Engineer: The starting design is an antibody Fv against a DUF2147 domain-containing protein from Sphingobacteriaceae.

Target: MKTFSKLITATLLILLMSRGLFAQSVNKADAVLGIFQSPEGDRKIEIYKDNDQYVGKLVAITAANGKAKVGTVVLKGFTFSKGTWQGKVYLPARNSEYPATLTLPDAATLTIKVKAGFLSQSKNWARVKPLY

Starting design: VH: QVQLQQSDAELVKPGASVKISCKASGYTSTDNIIHWAKQKPEQGLEWIGYIDPNNGDTKYNEKFKGKATLTADKSSSTAYMQLNSLTSEDSAVYFCKRNSDNHWGQGTTLTVSS VL: DIQMTQSPASLSVSVGETVTITCRASENINKALAWYQQKQGKSPQLLVYAAELLADGVPSRFSGSGSGTQYSLKINSLQSEDFGSYYCQHAYSPPSTFGGGTRLEIK

A model of the two together, with the target as the first chain:
């Protein structure tokens, strides 16, 4: 029945438009939230919001030691500005922090850049689950 | 796989200019800064400078200001270094290197011969 | 400009030995230091960045250390593939400079 099909299509379109409006209110800085796997596959981190900062903790490791274990906070004090997150990486084995930048070149990829003066090293982490 | 492909070796006469290219492929990053370095035979490495291809910003080693000019074409992912007023002291292997992952190009040999 | 003094200039050693190469900066570079390996006729390859962080794929027999003006690269239990030249580089402030290099040769 052509009339019934048109009504279903119109109703579905209205519902999708309403959901789109809710999605547009999402903070762009919150795009970094989620779980990411290291390029080596041996670690997963969860990035979450703590007060007005973004923080990352280990949620899975294949070769844990007493210094690096699930729950260890390894991304500290990240703030969002101009499309990037700036903060520090904590390396438990070295007991050291380094300035770092996070970027999202696409929805599935987190780039973590560790800085040493004006030289840097970047690694791409894969999103384990879609955002939200 | 990240690759930096540099242009072929050059043999030129004193007083000439050359333009060495460095084309990036196989990697997408927000940090595409390209560094340049010089290495003479039996000698160490010298840092020339860098260019940010996103906005054209450059930094130069003062020793190479006036000798080297760094440019980039963002659309082709290619950085360039022009060397002017060539002398035998400019004969060297020149490398480009991507800042974000520290991969080096294969090097371009420049020979300045009278 | 910040000068990097690298030593020794050359070493002749046997497989299985342990080697330490040092770089001294003329002023504090706050761990903004990288180490590179270069085989003859090849491009340099990153071993260590931020003075102490190993690059991907670098064997654990390599280690970097140091702070302030004094930095070291240590190679435990040398392998035949470790022979070649080694360079440090500071990236603290422009201009960046390299150490003079260390040629590591088989005895």

How does it sit?

Analyst: Every structure and binding effect here is a model's prediction, not an experimental finding. Numbering runs sequentially along each chain.

The Fv grips the target's F118 and L119 between its chains, using heavy H35 and light A91, P94 and S96. Heavy CDR-H3 hydrogen-bonds along target F118 to S122, while light CDR-L2 covers target L91, R94 and Y98. Salt bridges join heavy D31 to target K113 and light D56 to target K123.

Engineer: What do light K31→P in CDR-L1 and L53→F in CDR-L2 do?

Analyst: The mutant is predicted to bind far worse, with no reliable placement. Light K31 only grazes the target, whereas L53 rests against target L91 and Y98. Proline could distort its loop, or phenylalanine could crowd that patch. The start remains the working design.

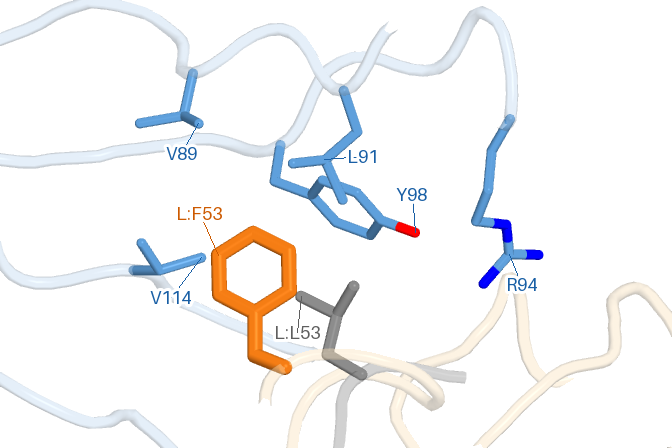
Light L53→F near target L91, R94, Y98 and V114, with the old side chain gray, the new orange and target residues blue. Dashes in these pictures mark polar contacts in a single prediction; only those that persist from model to model count as bonds in the text.

Engineer: And heavy D101→Y, in CDR-H3?

Analyst: The modelled interface improves. Aspartate hardly reaches target Q121; tyrosine lies against target A116, L119 and S120 and hydrogen-bonds to the backbone of A116 and S120. Replacing an unpaired charge with a residue that engages this stretch plausibly outweighs the bonds lost at heavy N99 and S100. This becomes the working design.

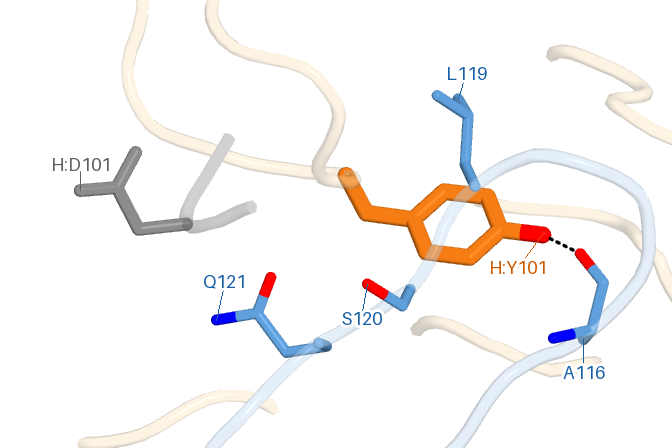
Heavy D101→Y by target A116, L119, S120 and Q121, with the old binder overlaid on the new pose.

Engineer: Next door, what about heavy S100→G?

Analyst: Predicted affinity is much lower, so serine stays. It only brushes target L119 to Q121, and the mutant has no dependable pose, so contacts explain little. Glycine may loosen the loop here.

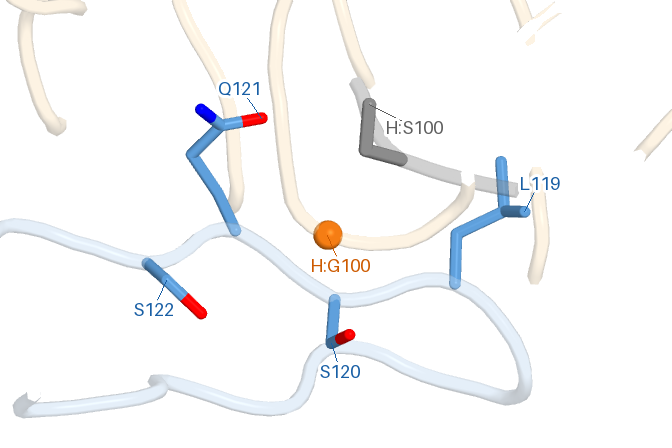
Heavy S100→G beside target L119 to S122.

Engineer: How does light A50→W, in CDR-L2, fare?

Analyst: It is predicted to bind much worse and is dropped. Alanine sits against target Y98 and hydrogen-bonds to it through its own backbone. Tryptophan yields no trustworthy pose, perhaps because so close an approach leaves no room for its rings.

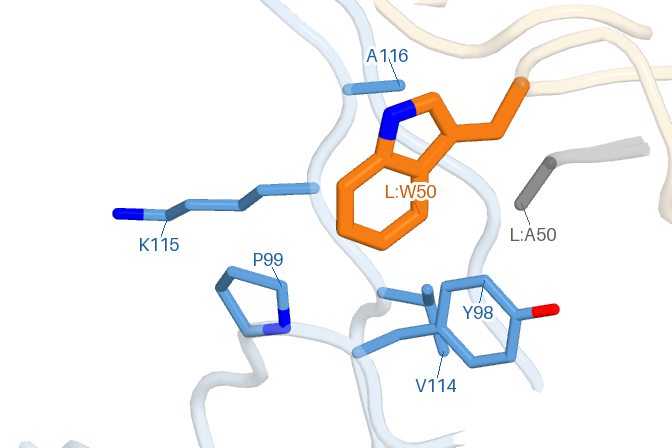
Light A50→W near target Y98, V114 and A116.

Engineer: Suppose heavy S100→N comes with light A91→S, in CDR-L3?

Analyst: Predicted affinity is higher, and both join the working design. Heavy N100 reaches further than serine, contacting target K113 and Q121 and pairing backbones with S122. Light S91 keeps alanine's hold on target F118 and L119 and adds a hydrogen bond to L119's backbone. Small polar side chains seem to suit this exposed backbone, though the credit can't be divided. Meanwhile, heavy Y101 shifts from target A116 and L119 toward S122.

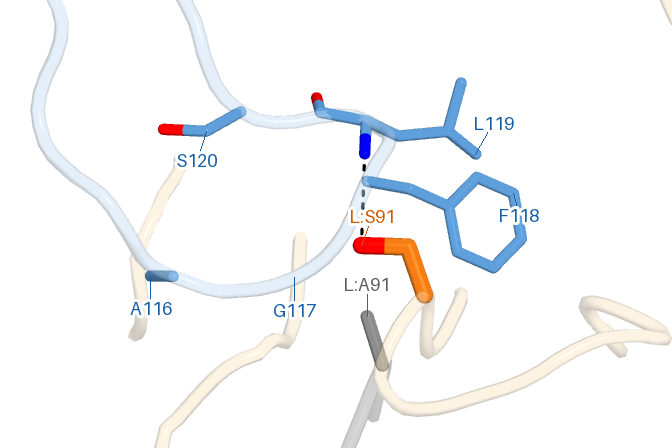
Light A91→S beside target A116 to S120.

Engineer: What happens with heavy Y101→W and light A50→L?

Analyst: The modelled interface deteriorates sharply, and neither is kept. Tryptophan spreads over target A116 and L119 to Q121, and leucine extends from target Y98 to V114 and A116. But heavy N100 loses target K113 and its backbone bond with S122, and light K31 leaves Y98. The added bulk may displace neighbours despite making contacts of its own.

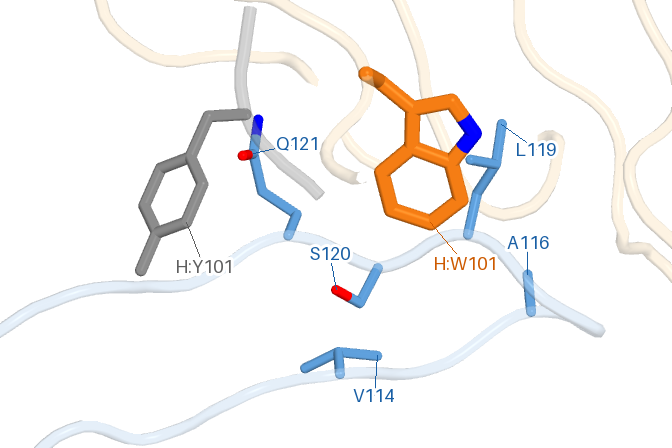
Heavy Y101→W near target V114, A116 and L119 to Q121, with the old binder overlaid on the new pose.

Engineer: And heavy Y101→I with light L53→Y?

Analyst: This mutant is predicted to bind far worse and cannot be placed convincingly, so the working design stands. Heavy Y101 contacts target Q121 and S122, while light L53 nestles against target L91 and V114. Isoleucine's branching might strain CDR-H3, or a ring might fit poorly at light 53. Both mutants with an aromatic there fare badly, but each has a second mutation.

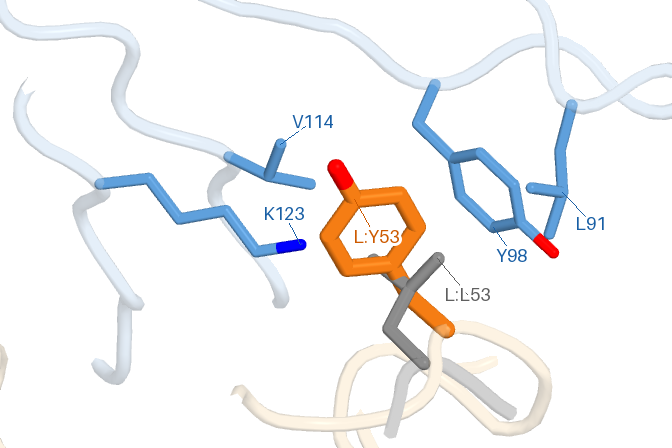
Light L53→Y near target L91, Y98, V114 and K123.

Engineer: What if heavy Y101→D restores the original residue?

Analyst: Predicted affinity is lower, so tyrosine stays. Aspartate gives up the backbone bond to target Q121 and the contact with S122, merely skimming Q121. Hydrogen bonds from heavy N100 and light S91 go too. Again, a carboxylate without a partner appears to suit this position poorly.

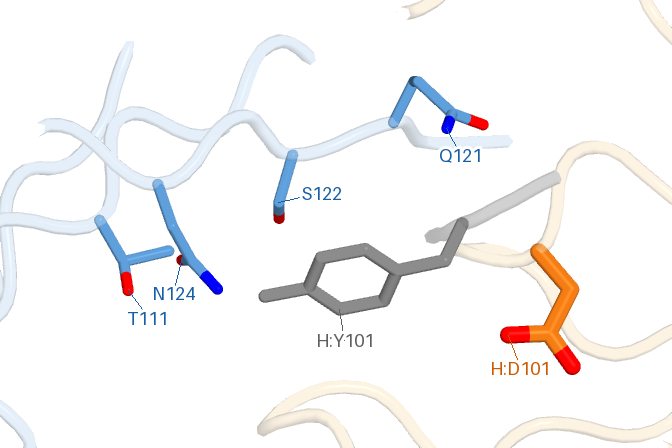
Heavy Y101→D near target T111, Q121, S122 and N124.

Engineer: Take heavy Y101→W with light A50→D.

Analyst: The pair is predicted to bind much worse and is set aside. No credible pose shows what replaces heavy Y101's contact with target S122 or light A50's with Y98. Burying a charge against that aromatic ring could be costly, but tryptophan, shared with an earlier poor mutant, is also suspect.

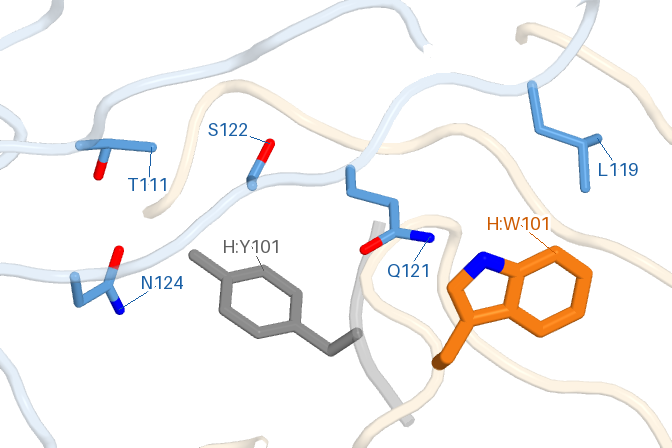
Heavy Y101→W near target L119, Q121, S122 and N124.

Engineer: How about heavy N102→L in CDR-H3 with light Q89→D in CDR-L3?

Analyst: The modelled interface deteriorates, leaving the working design unchanged. Heavy 102 scarcely meets target Q121 as either residue, and light 89 loses its faint contact with target L119. The cost may be indirect: heavy W47 lets go of target F118, and heavy N100 of K113 and its backbone bond with S122.

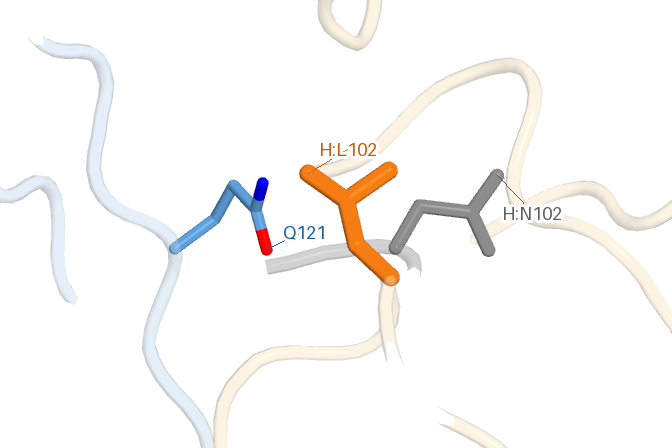
Heavy N102→L beside target Q121.

Engineer: What comes of light K31→I and A50→S?

Analyst: Predicted affinity is far lower, and neither carries forward. Both original residues lean on target Y98, and the mutant finds no settled pose. Changing them together may disturb the fit around that ring. Serine is small, so bulk at light 50 cannot explain every poor result involving it.

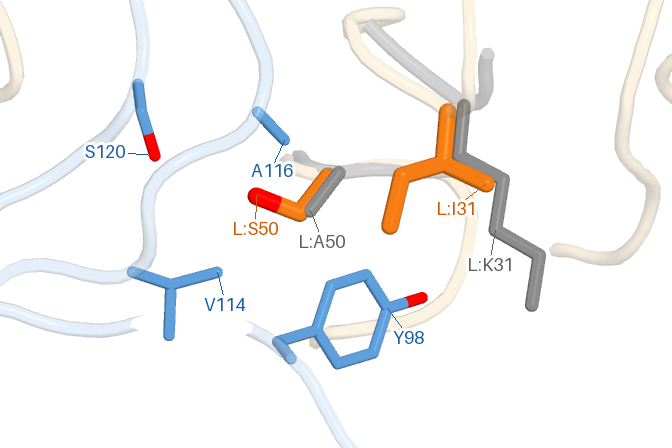
Light K31→I and A50→S near target Y98, V114 and A116, with the mutant overlaid on the earlier pose.

Engineer: And heavy H35→F, in CDR-H1, with heavy Y101→G?

Analyst: This mutant is predicted to bind better and becomes the working design. Histidine touches target F118 and L119; phenylalanine contacts only L119, offering it a nonpolar face. Glycine gives up tyrosine's contact with target S122 but keeps the backbone bond to Q121 and pairs backbones with S120. Heavy N99 gains contacts with target F118 and L119, and heavy D31 bridges to K113. Glycine's flexibility may let the loop settle closer, although neither mutation is isolated.

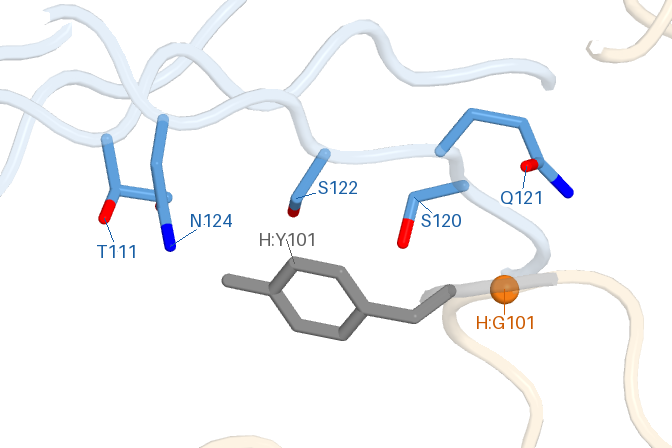
Heavy Y101→G near target S120, Q121, S122 and N124.

Engineer: What does light Q89→W do alone?

Analyst: The modelled interface deteriorates, so glutamine stays. Tryptophan presses against target L119, which glutamine only brushes, and heavy F35 reaches target F118. However, heavy Y50 loses F118, and heavy N99 loses both L119 and its bond to F118's backbone. The large ring probably intrudes on an already fitted pocket.

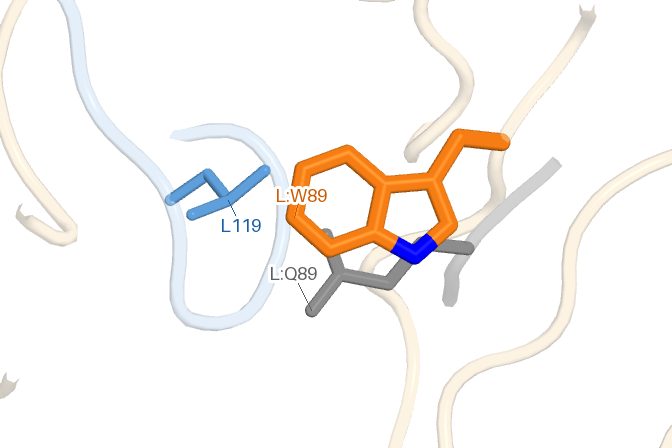
Light Q89→W beside target L119.

Engineer: And heavy N100→K with light S91→Y?

Analyst: Predicted affinity is much lower, with no believable pose, and both are discarded. Heavy N100 hydrogen-bonds to target S120 and S122; light S91 bonds to the backbone of target A116 and F118 while touching F118 and L119. Lysine may be too long for the first role, or tyrosine too large for the second.

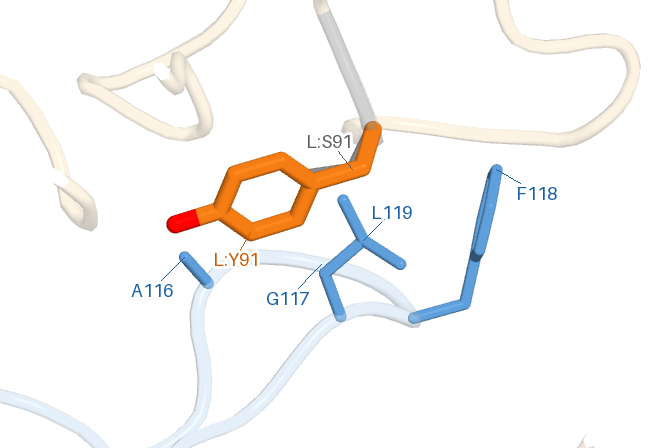
Light S91→Y near target A116 to L119, with the mutant overlaid on the earlier pose.

Engineer: Which design is best overall?

Analyst: The one carrying heavy H35→F, S100→N and D101→G with light A91→S. It is predicted to bind far better than the start, with moderate confidence in the modelled interface.

Final design: VH: QVQLQQSDAELVKPGASVKISCKASGYTSTDNIIFWAKQKPEQGLEWIGYIDPNNGDTKYNEKFKGKATLTADKSSSTAYMQLNSLTSEDSAVYFCKRNNGNHWGQGTTLTVSS VL: DIQMTQSPASLSVSVGETVTITCRASENINKALAWYQQKQGKSPQLLVYAAELLADGVPSRFSGSGSGTQYSLKINSLQSEDFGSYYCQHSYSPPSTFGGGTRLEIK

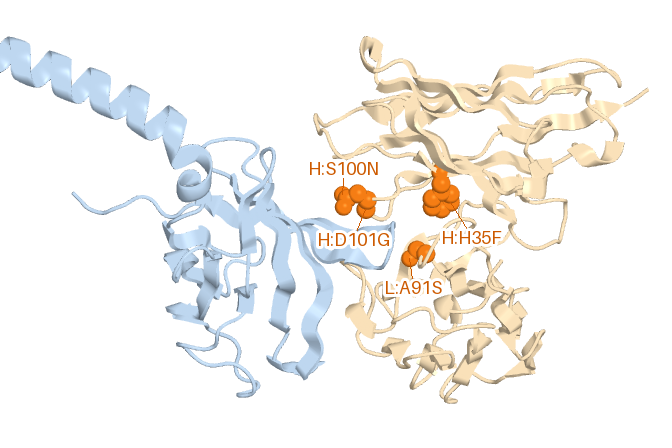
The final complex, with the target pale blue, the binder pale orange and side chains that differ from the start as orange spheres.

Engineer: So what does this target want from a binder?

Analyst: The predictions favor a snug, largely nonpolar pocket for target F118 and L119, lined by heavy F35 and Y50 and light P94 and S96, with a small residue such as serine at light 91 bonding to the target's backbone. Along target F118 to S122, they favor hydrogen bonds from asparagines at heavy 99 and 100 and from the backbone at heavy 101, where glycine serves without a ring.

Around target Y98, they favor keeping light K31, A50, E52 and L53, with acidic heavy D31 and light D56 facing target K113 and K123.

They disfavor aspartate at heavy 101, glycine at heavy 100 and tryptophan at light 50 or 89. Paired mutants also caution, less firmly, against rings at light 53 and 91 and tryptophan at heavy 101.